Engineer: The target is the copper chaperone PCu(A)C from Caulobacterales. Its site is a face of beta strands bordered by loops, one rich in aspartate, and the binder is a 76-residue helical minibinder.

Target: MRGWMALALLAVALSGCATAPTPMTWAFSADRQEGAKLALGVPDTDDVLLVAVCEPQSGEISLTIVGRPNDAAVLELHSGKIWQRYAGAGIGGGDSIVGAMDIQFHLRADDPVLAQVADTGELTLVLGARRQILPNGFASEHDFITACRARP

Starting binder: NILGRPLTNYEDMLEYIRAEFKVAKKEKDPDIKKIIKEIDDAIDSADFLDEPQKTRLKRRNFWLYLFLKEYLERLQ

Predicted structure:
């Protein structure tokens, strides 16, 4: 035997407890003076993942994703089999300590993916390495997208 | 301010926002628009914050009061 039996491989299996996802909820408000507003965050905390605003009936939505995982400036929105890609419109806010930046995107309220979101509440976002299935907030997502749709 | 001490950094401002939220949550009929404006004005006036920090704090304030407003409306 050429010493093969002397190798004790110490395989330390790190059995990490899977951390439960932090629960998030949607919130919606519409006001003629301040417009339509949507956000997703952790209830009763200041922890927020995304914010969206529109002037009601304008057809245009400003979506901001809080904190990017990388230098990604392209967002994909998915709802069921429908998806659409958006290029970043600007960079606002951020946490300079961790190098995270907020990224703003311009959406149209009549985009097919948003119609699917309004009908189903299903939304997944992809931004760089971040792929995140969002909680289903049908009432809030529906009401926001409906409020933002352009006048016929 | 509600903390009773000077705000001198980002974390102080965040503590102020959280404290105002706790008070507003206990009020019977909080004036959410007034509270948001007062906090946004305090953020804007803070010389110790840069523009990215101000924007991030305003998003947290926006989320807190949007959540509270919808929560109170659903209770009616």
């Amino acid at each position: 035997m050429r010493g093969w039996m002397a190798l004790a491989l110490l395989a330390v299996a790190l059995s990490g407890c899977a951390t439960a996802p932090t629960p998030m909820t949607w919130a919606f408000s519409a006001d003629r003076q301040e417009g339509a507003k949507l956000a997703l965050g952790v209830p009763d905390t200041d922890d927020v993942l995304l914010v969206a605003v529109c002037e009601p009936q304008s057809g245009e939505i400003s979506l901001t994703i809080v904190g990017r995982p990388n230098d990604a400036a392209v967002l994909e929105l998915h709802s069921g089999k429908i998806w659409q890609r958006y290029a970043g419109a600007g960079i606002g806010g951020g946490d300079s300590i961790v190098g995270a930046m907020d990224i703003q995107f311009h959406l149209r309220a009549d985009d097919p993916v948003l119609a699917q979101v309004a009908d189903t509440g299903e939304l997944t976002l992809v931004l760089g390495a971040r792929r995140q299935i969002l909680p289903n907030g049908f009432a809030s997502e529906h009401d926001f997208i409906t409020a933002c749709r352009a006048r016929p | 301010n509600i903390l009773g001490r000077p705000l001198t950094n980002y974390e102080d401002m965040l503590e102020y926002i959280r404290a105002e939220f706790k008070v507003a949550k206990k009020e019977k009929d909080p004036d959410i628009k007034k509270i948001i404006k007062e906090i946004d004005d305090a953020i804007d006036s803070a010389d110790f914050l840069d523009e990215p920090q101000k924007t991030r704090l305003k998003r947290r304030n926006f989320w807190l009061y949007l959540f509270l407003k919808e929560y109170l409306e659903r209770l009616q």

How do they meet?

Analyst: All structures and binding changes here are computed, not measured in the lab. The binder's third helix lays W63 and L66 against the strands and offers R59 to target D102. Binder R18 and R60 form salt bridges with target D46 in the acidic loop.

Engineer: Each mutant builds on the best design so far. Does K33N+L64S in the binder sacrifice binding strength?

Analyst: Yes, predicted strength falls sharply. Binder K33, in helix 2, only grazes target Q33 and E34, while L64, in helix 3, rests on target T45 and D46. Serine may be too small to replace that packing, but the mutant has no reliable placement to inspect.

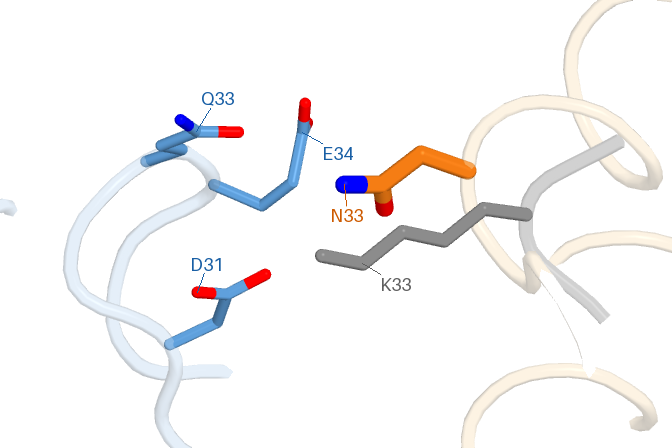
K33N near target D31, Q33 and E34, with the old side chain gray, the new one orange and target residues blue. Here and below, any dashes link polar atoms that lie close in one sampled model; the description keeps to bonds found in a majority of the models.

Engineer: Is complex formation favoured or disfavoured by T55L+F62W+L66T?

Analyst: Disfavoured, in the prediction. Binder L66 spans target A27, S29 and K37 through A39, whereas threonine reaches only A27. Binder W62 covers target K37 through A39 but leaves V51, and position 55 loses target G93. Thinner packing at 66 may contribute.

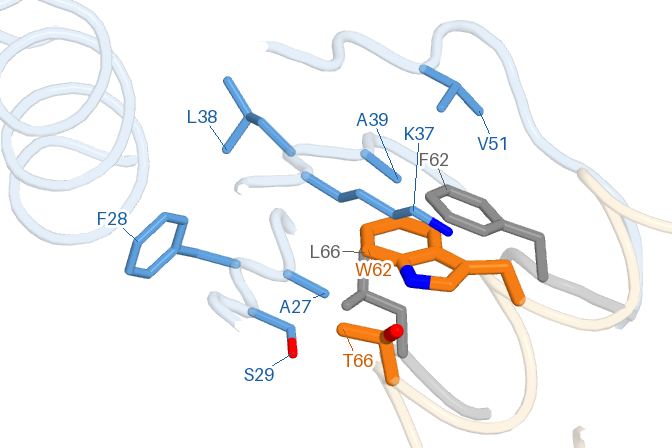
L66T and F62W beside target A27, S29, K37 and A39.

Engineer: Which way does L14P+K33R shift affinity?

Analyst: Downward; predicted affinity drops steeply, leaving no dependable bound arrangement. Arginine preserves the charge at 33, but proline replaces a leucine touching target D46. Lacking a backbone amide hydrogen, it may also disrupt helix 1.

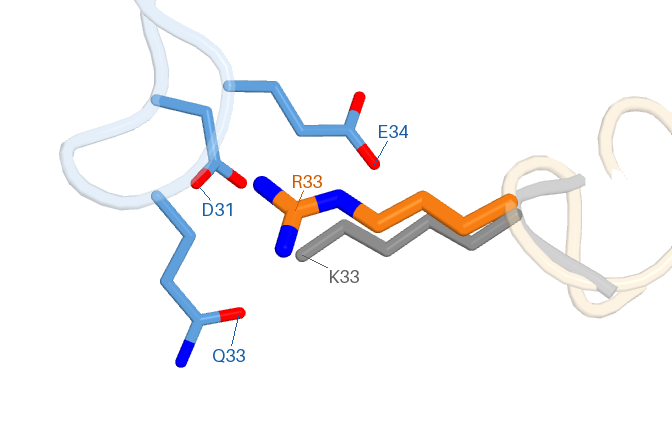
K33R, laid onto the earlier design's pose, near target D31, Q33 and E34.

Engineer: True or false: R18Y+L66M costs some binding.

Analyst: True, much of the predicted binding is lost. Tyrosine cannot make binder R18's salt bridge to target D46, and flexible methionine may fit the strands less snugly than leucine. The mutant's placement is too uncertain to check either idea.

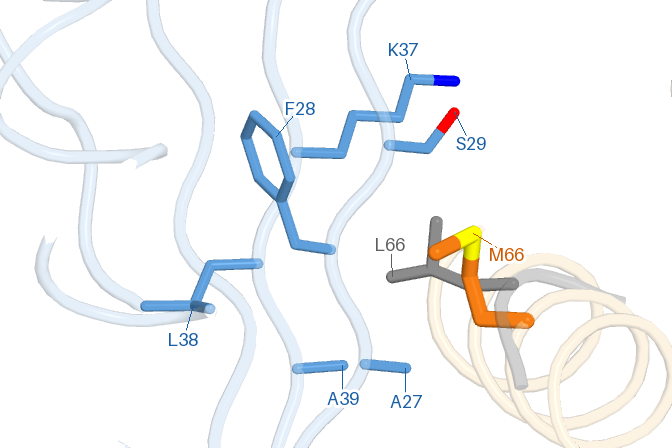
L66M against target A27, S29, K37 and A39.

Engineer: Classify L66F+E70S as affinity-enhancing, affinity-reducing or neutral.

Analyst: Strongly affinity-reducing, as modelled, with no trustworthy pose. Binder E70 lies on target A27 and hydrogen-bonds to the target's F28 backbone. Serine probably falls short of it, and phenylalanine may crowd the space that binder L66 fills.

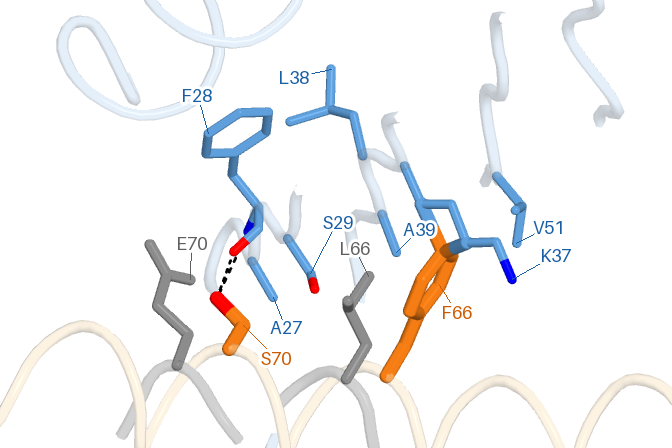
L66F and E70S with target A27, F28, S29 and K37.

Engineer: Is R59I+W63F worse at binding than the best design so far?

Analyst: Yes, it is predicted to be worse. Isoleucine touches target V51, giving up arginine's links to target T64, G92 and D102. Phenylalanine stays on target A39 through V42 but lacks the ring NH with which tryptophan can bond to the target's T45 backbone. Binder R60 also loses its salt bridge.

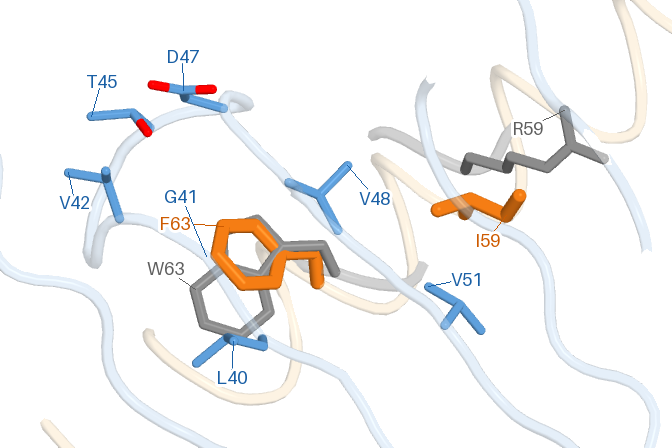
W63F and R59I among target G41, V42, T45, V48 and V51.

Engineer: Does D50H+R60L sacrifice strength?

Analyst: Yes, the computed loss is large, and the binder shifts. Loop position 50 makes no lasting contact either way. Leucine at 60 still touches target D46 but supplies neither arginine's salt bridge nor its hydrogen bond, suggesting that this acidic spot prefers a positive partner.

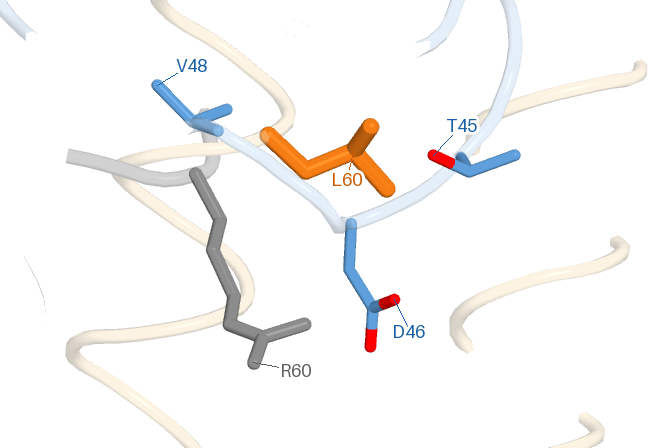
R60L beside target T45, D46 and V48.

Engineer: Does P52S+L64Y favour or disfavour the complex?

Analyst: It heavily disfavours the modelled complex. Binder P52, early in helix 3, meets target G93 and G94, and binder L64 meets the acidic loop. Serine is less rigid and tyrosine bulkier, but without a credible placement the cause stays open.

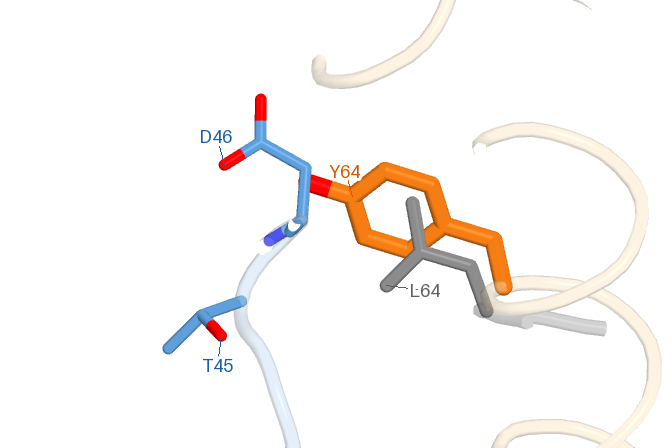
L64Y next to target T45 and D46.

Engineer: Predict the direction in which T55S+R60K+F62D shifts affinity.

Analyst: Upward; predicted affinity rises greatly, and this becomes the best design so far. Where binder F62 only packs against target K37, aspartate forms a salt bridge, still touching target V51. Position 55 trades target G93 for I91 and a hydrogen bond to D102, while binder R59 loses its bridge to that aspartate. Binder K60 keeps arginine's bonds to target D46. Better polar pairing may explain the gain, though no mutation is tested alone.

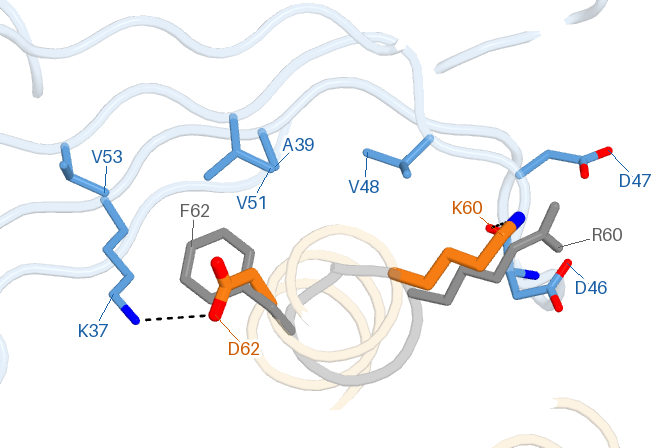
F62D and R60K with target K37, D46 and V51.

Engineer: True or false: adding P52Q+R59L costs binding.

Analyst: False; predicted binding is about the same, and neither mutation is kept. Position 52 moves from target G92 to M101. Leucine retains arginine's packing on target T64 and V51 and adds D102, so a charge at 59 appears dispensable here.

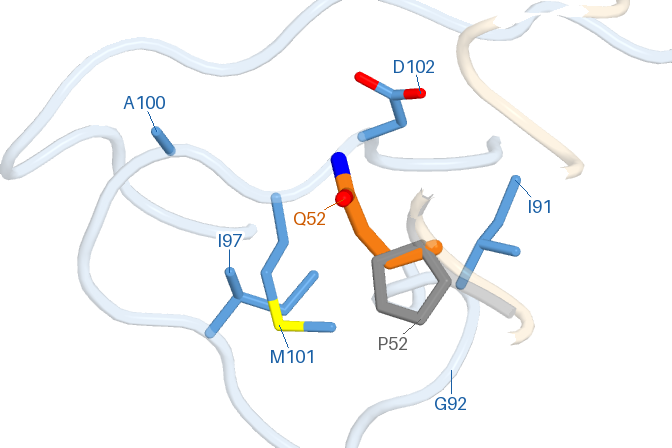
P52Q near target G92, M101 and D102.

Engineer: How would you classify R18Y+S55R+F67Y?

Analyst: Strongly affinity-reducing, by prediction. Both tyrosines hydrogen-bond to target D44, but position 18 loses its salt bridge to target D46, and position 55 its hydrogen bond to target D102. The new bonds apparently fail to compensate.

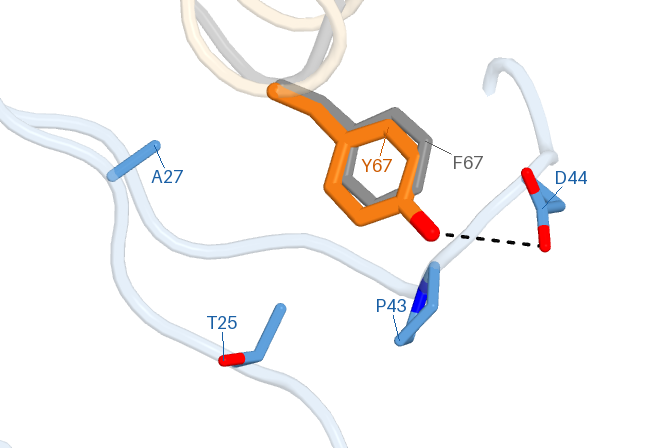
F67Y beside target T25, P43 and D44.

Engineer: Does R56E+K60A bind worse than the best design so far?

Analyst: Yes, far worse in the prediction, with no convincing pose. Binder R56 pairs with target D102, and binder K60 with target D46. Reversing one charge and removing the other plausibly releases both anchors.

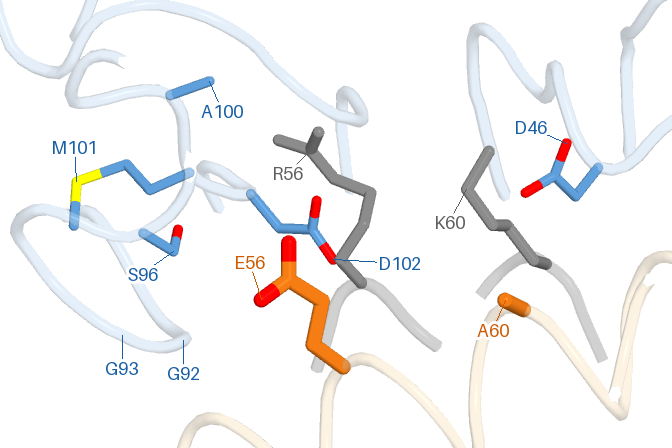
R56E and K60A with target D46, A100 and D102.

Engineer: Is strength sacrificed by K33T+L64F+E70D?

Analyst: Yes, a great deal of predicted strength. Position 33 loses a salt bridge to target D31, 64 leaves target D46, and 70 leaves target A27 and F28. Aspartate keeps glutamate's charge, so reach may be what matters at 70. Binder K60's salt bridge also disappears.

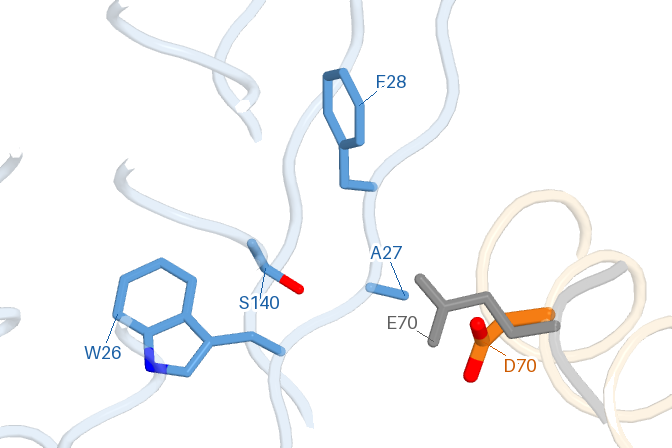
E70D near target W26, A27 and F28.

Engineer: Is complex formation favoured or disfavoured by P52Q+F67Q?

Analyst: Neither; modelled formation is essentially unaffected, and the pair is not kept. Binder Q52 bonds to the target's D102 backbone, and position 67 swaps packing on target P43 and D44 for bonds to that loop's backbone. Binder F21 and K25 lose target D44, perhaps offsetting the additions.

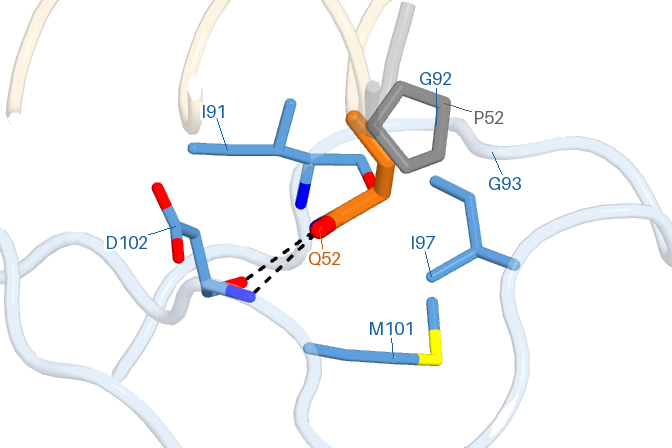
P52Q among target I91, M101 and D102.

Engineer: Where does I36H+R59L move affinity?

Analyst: Upward; predicted affinity rises, making this the best design so far. Leucine again packs on target V51, T64 and D102, while binder H36, in helix 2, goes from no stable contact to brushing target K37. Binder K33 and Y65 gain packing on target E34. Since R59L is neutral alongside P52Q, histidine may help indirectly, but neither mutation is isolated.

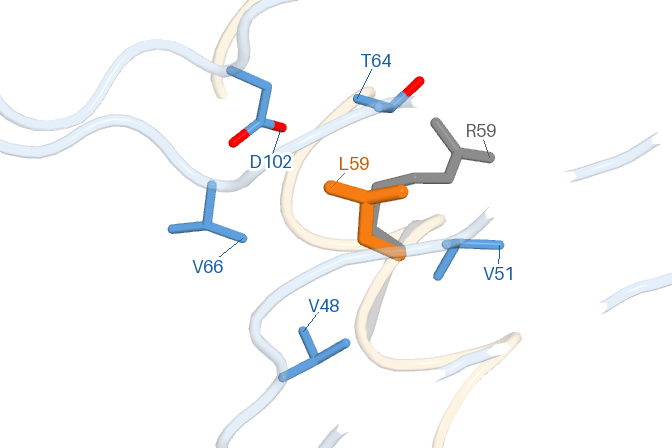
R59L against target V51, T64 and D102.

Engineer: True or false: L59V+L64Y costs that design some binding.

Analyst: True, predicted binding is lost. Valine exchanges target D102 for V48, and binder W63 loses target A27. Yet tyrosine adds target T45 and a bond to the D46 backbone, so the contacts do not clearly explain the decline.

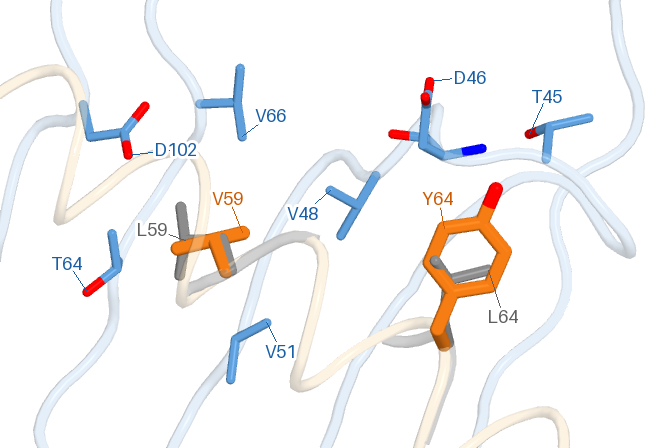
L59V and L64Y with target T45, D46, V48, V51 and D102.

Engineer: Is F67L+K69R enhancing, reducing or neutral?

Analyst: Neutral for predicted affinity, so it is not kept. Leucine only skims the acidic loop that phenylalanine rests on, and binder K25 loses its bridge to target D44. Arginine keeps target S29 and D31 and adds a salt bridge to E34, possibly balancing those losses.

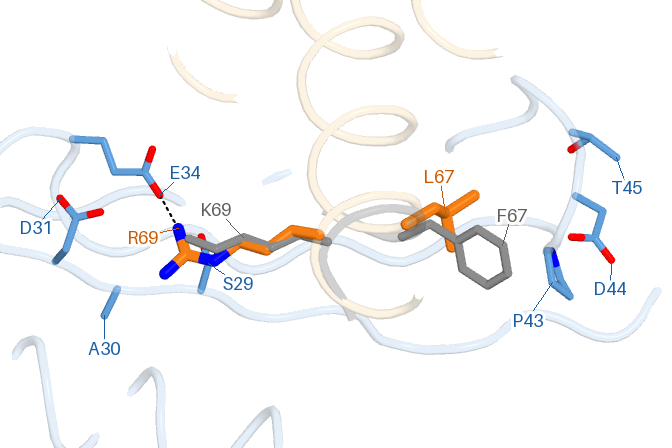
K69R and F67L near target S29, D31, E34, P43 and D44.

Engineer: Which design is best overall?

Analyst: The one carrying I36H+T55S+R59L+R60K+F62D, which has a confidently modelled interface and is predicted to bind far better than the start.

Final binder: NILGRPLTNYEDMLEYIRAEFKVAKKEKDPDIKKIHKEIDDAIDSADFLDEPQKSRLKLKNDWLYLFLKEYLERLQ

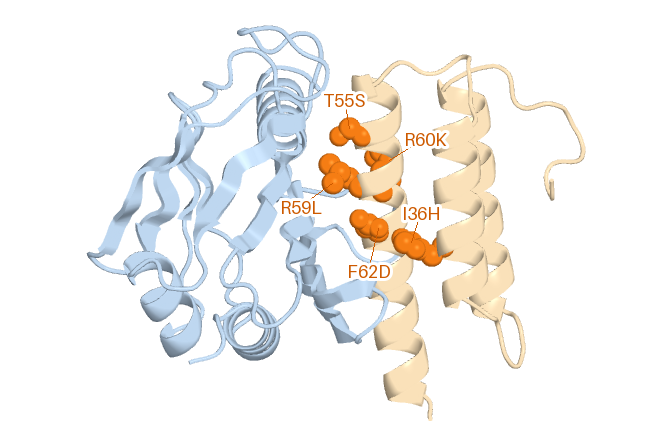
The final complex, with the target pale blue, the binder pale orange and side chains that differ from the start as orange spheres.

Engineer: What does this target want from a binder?

Analyst: The predictions favour a hydrophobic centre on helix 3: tryptophan at 63 and leucines at 59, 64 and 66. Around it they favour complementary charges, with binder R18 and K60 facing target D46, binder R56 facing target D102, and binder D62 facing target K37. A small hydrogen-bonding serine suits 55 and glutamate's reach suits 70, while 52, 67 and 69 tolerate some substitutions.

They disfavour mutants that remove those positive charges, put proline in helix 1, shrink 63 or 70, or replace the leucines at 64 and 66. Because the mutations come in groups, each preference for a single position remains an inference.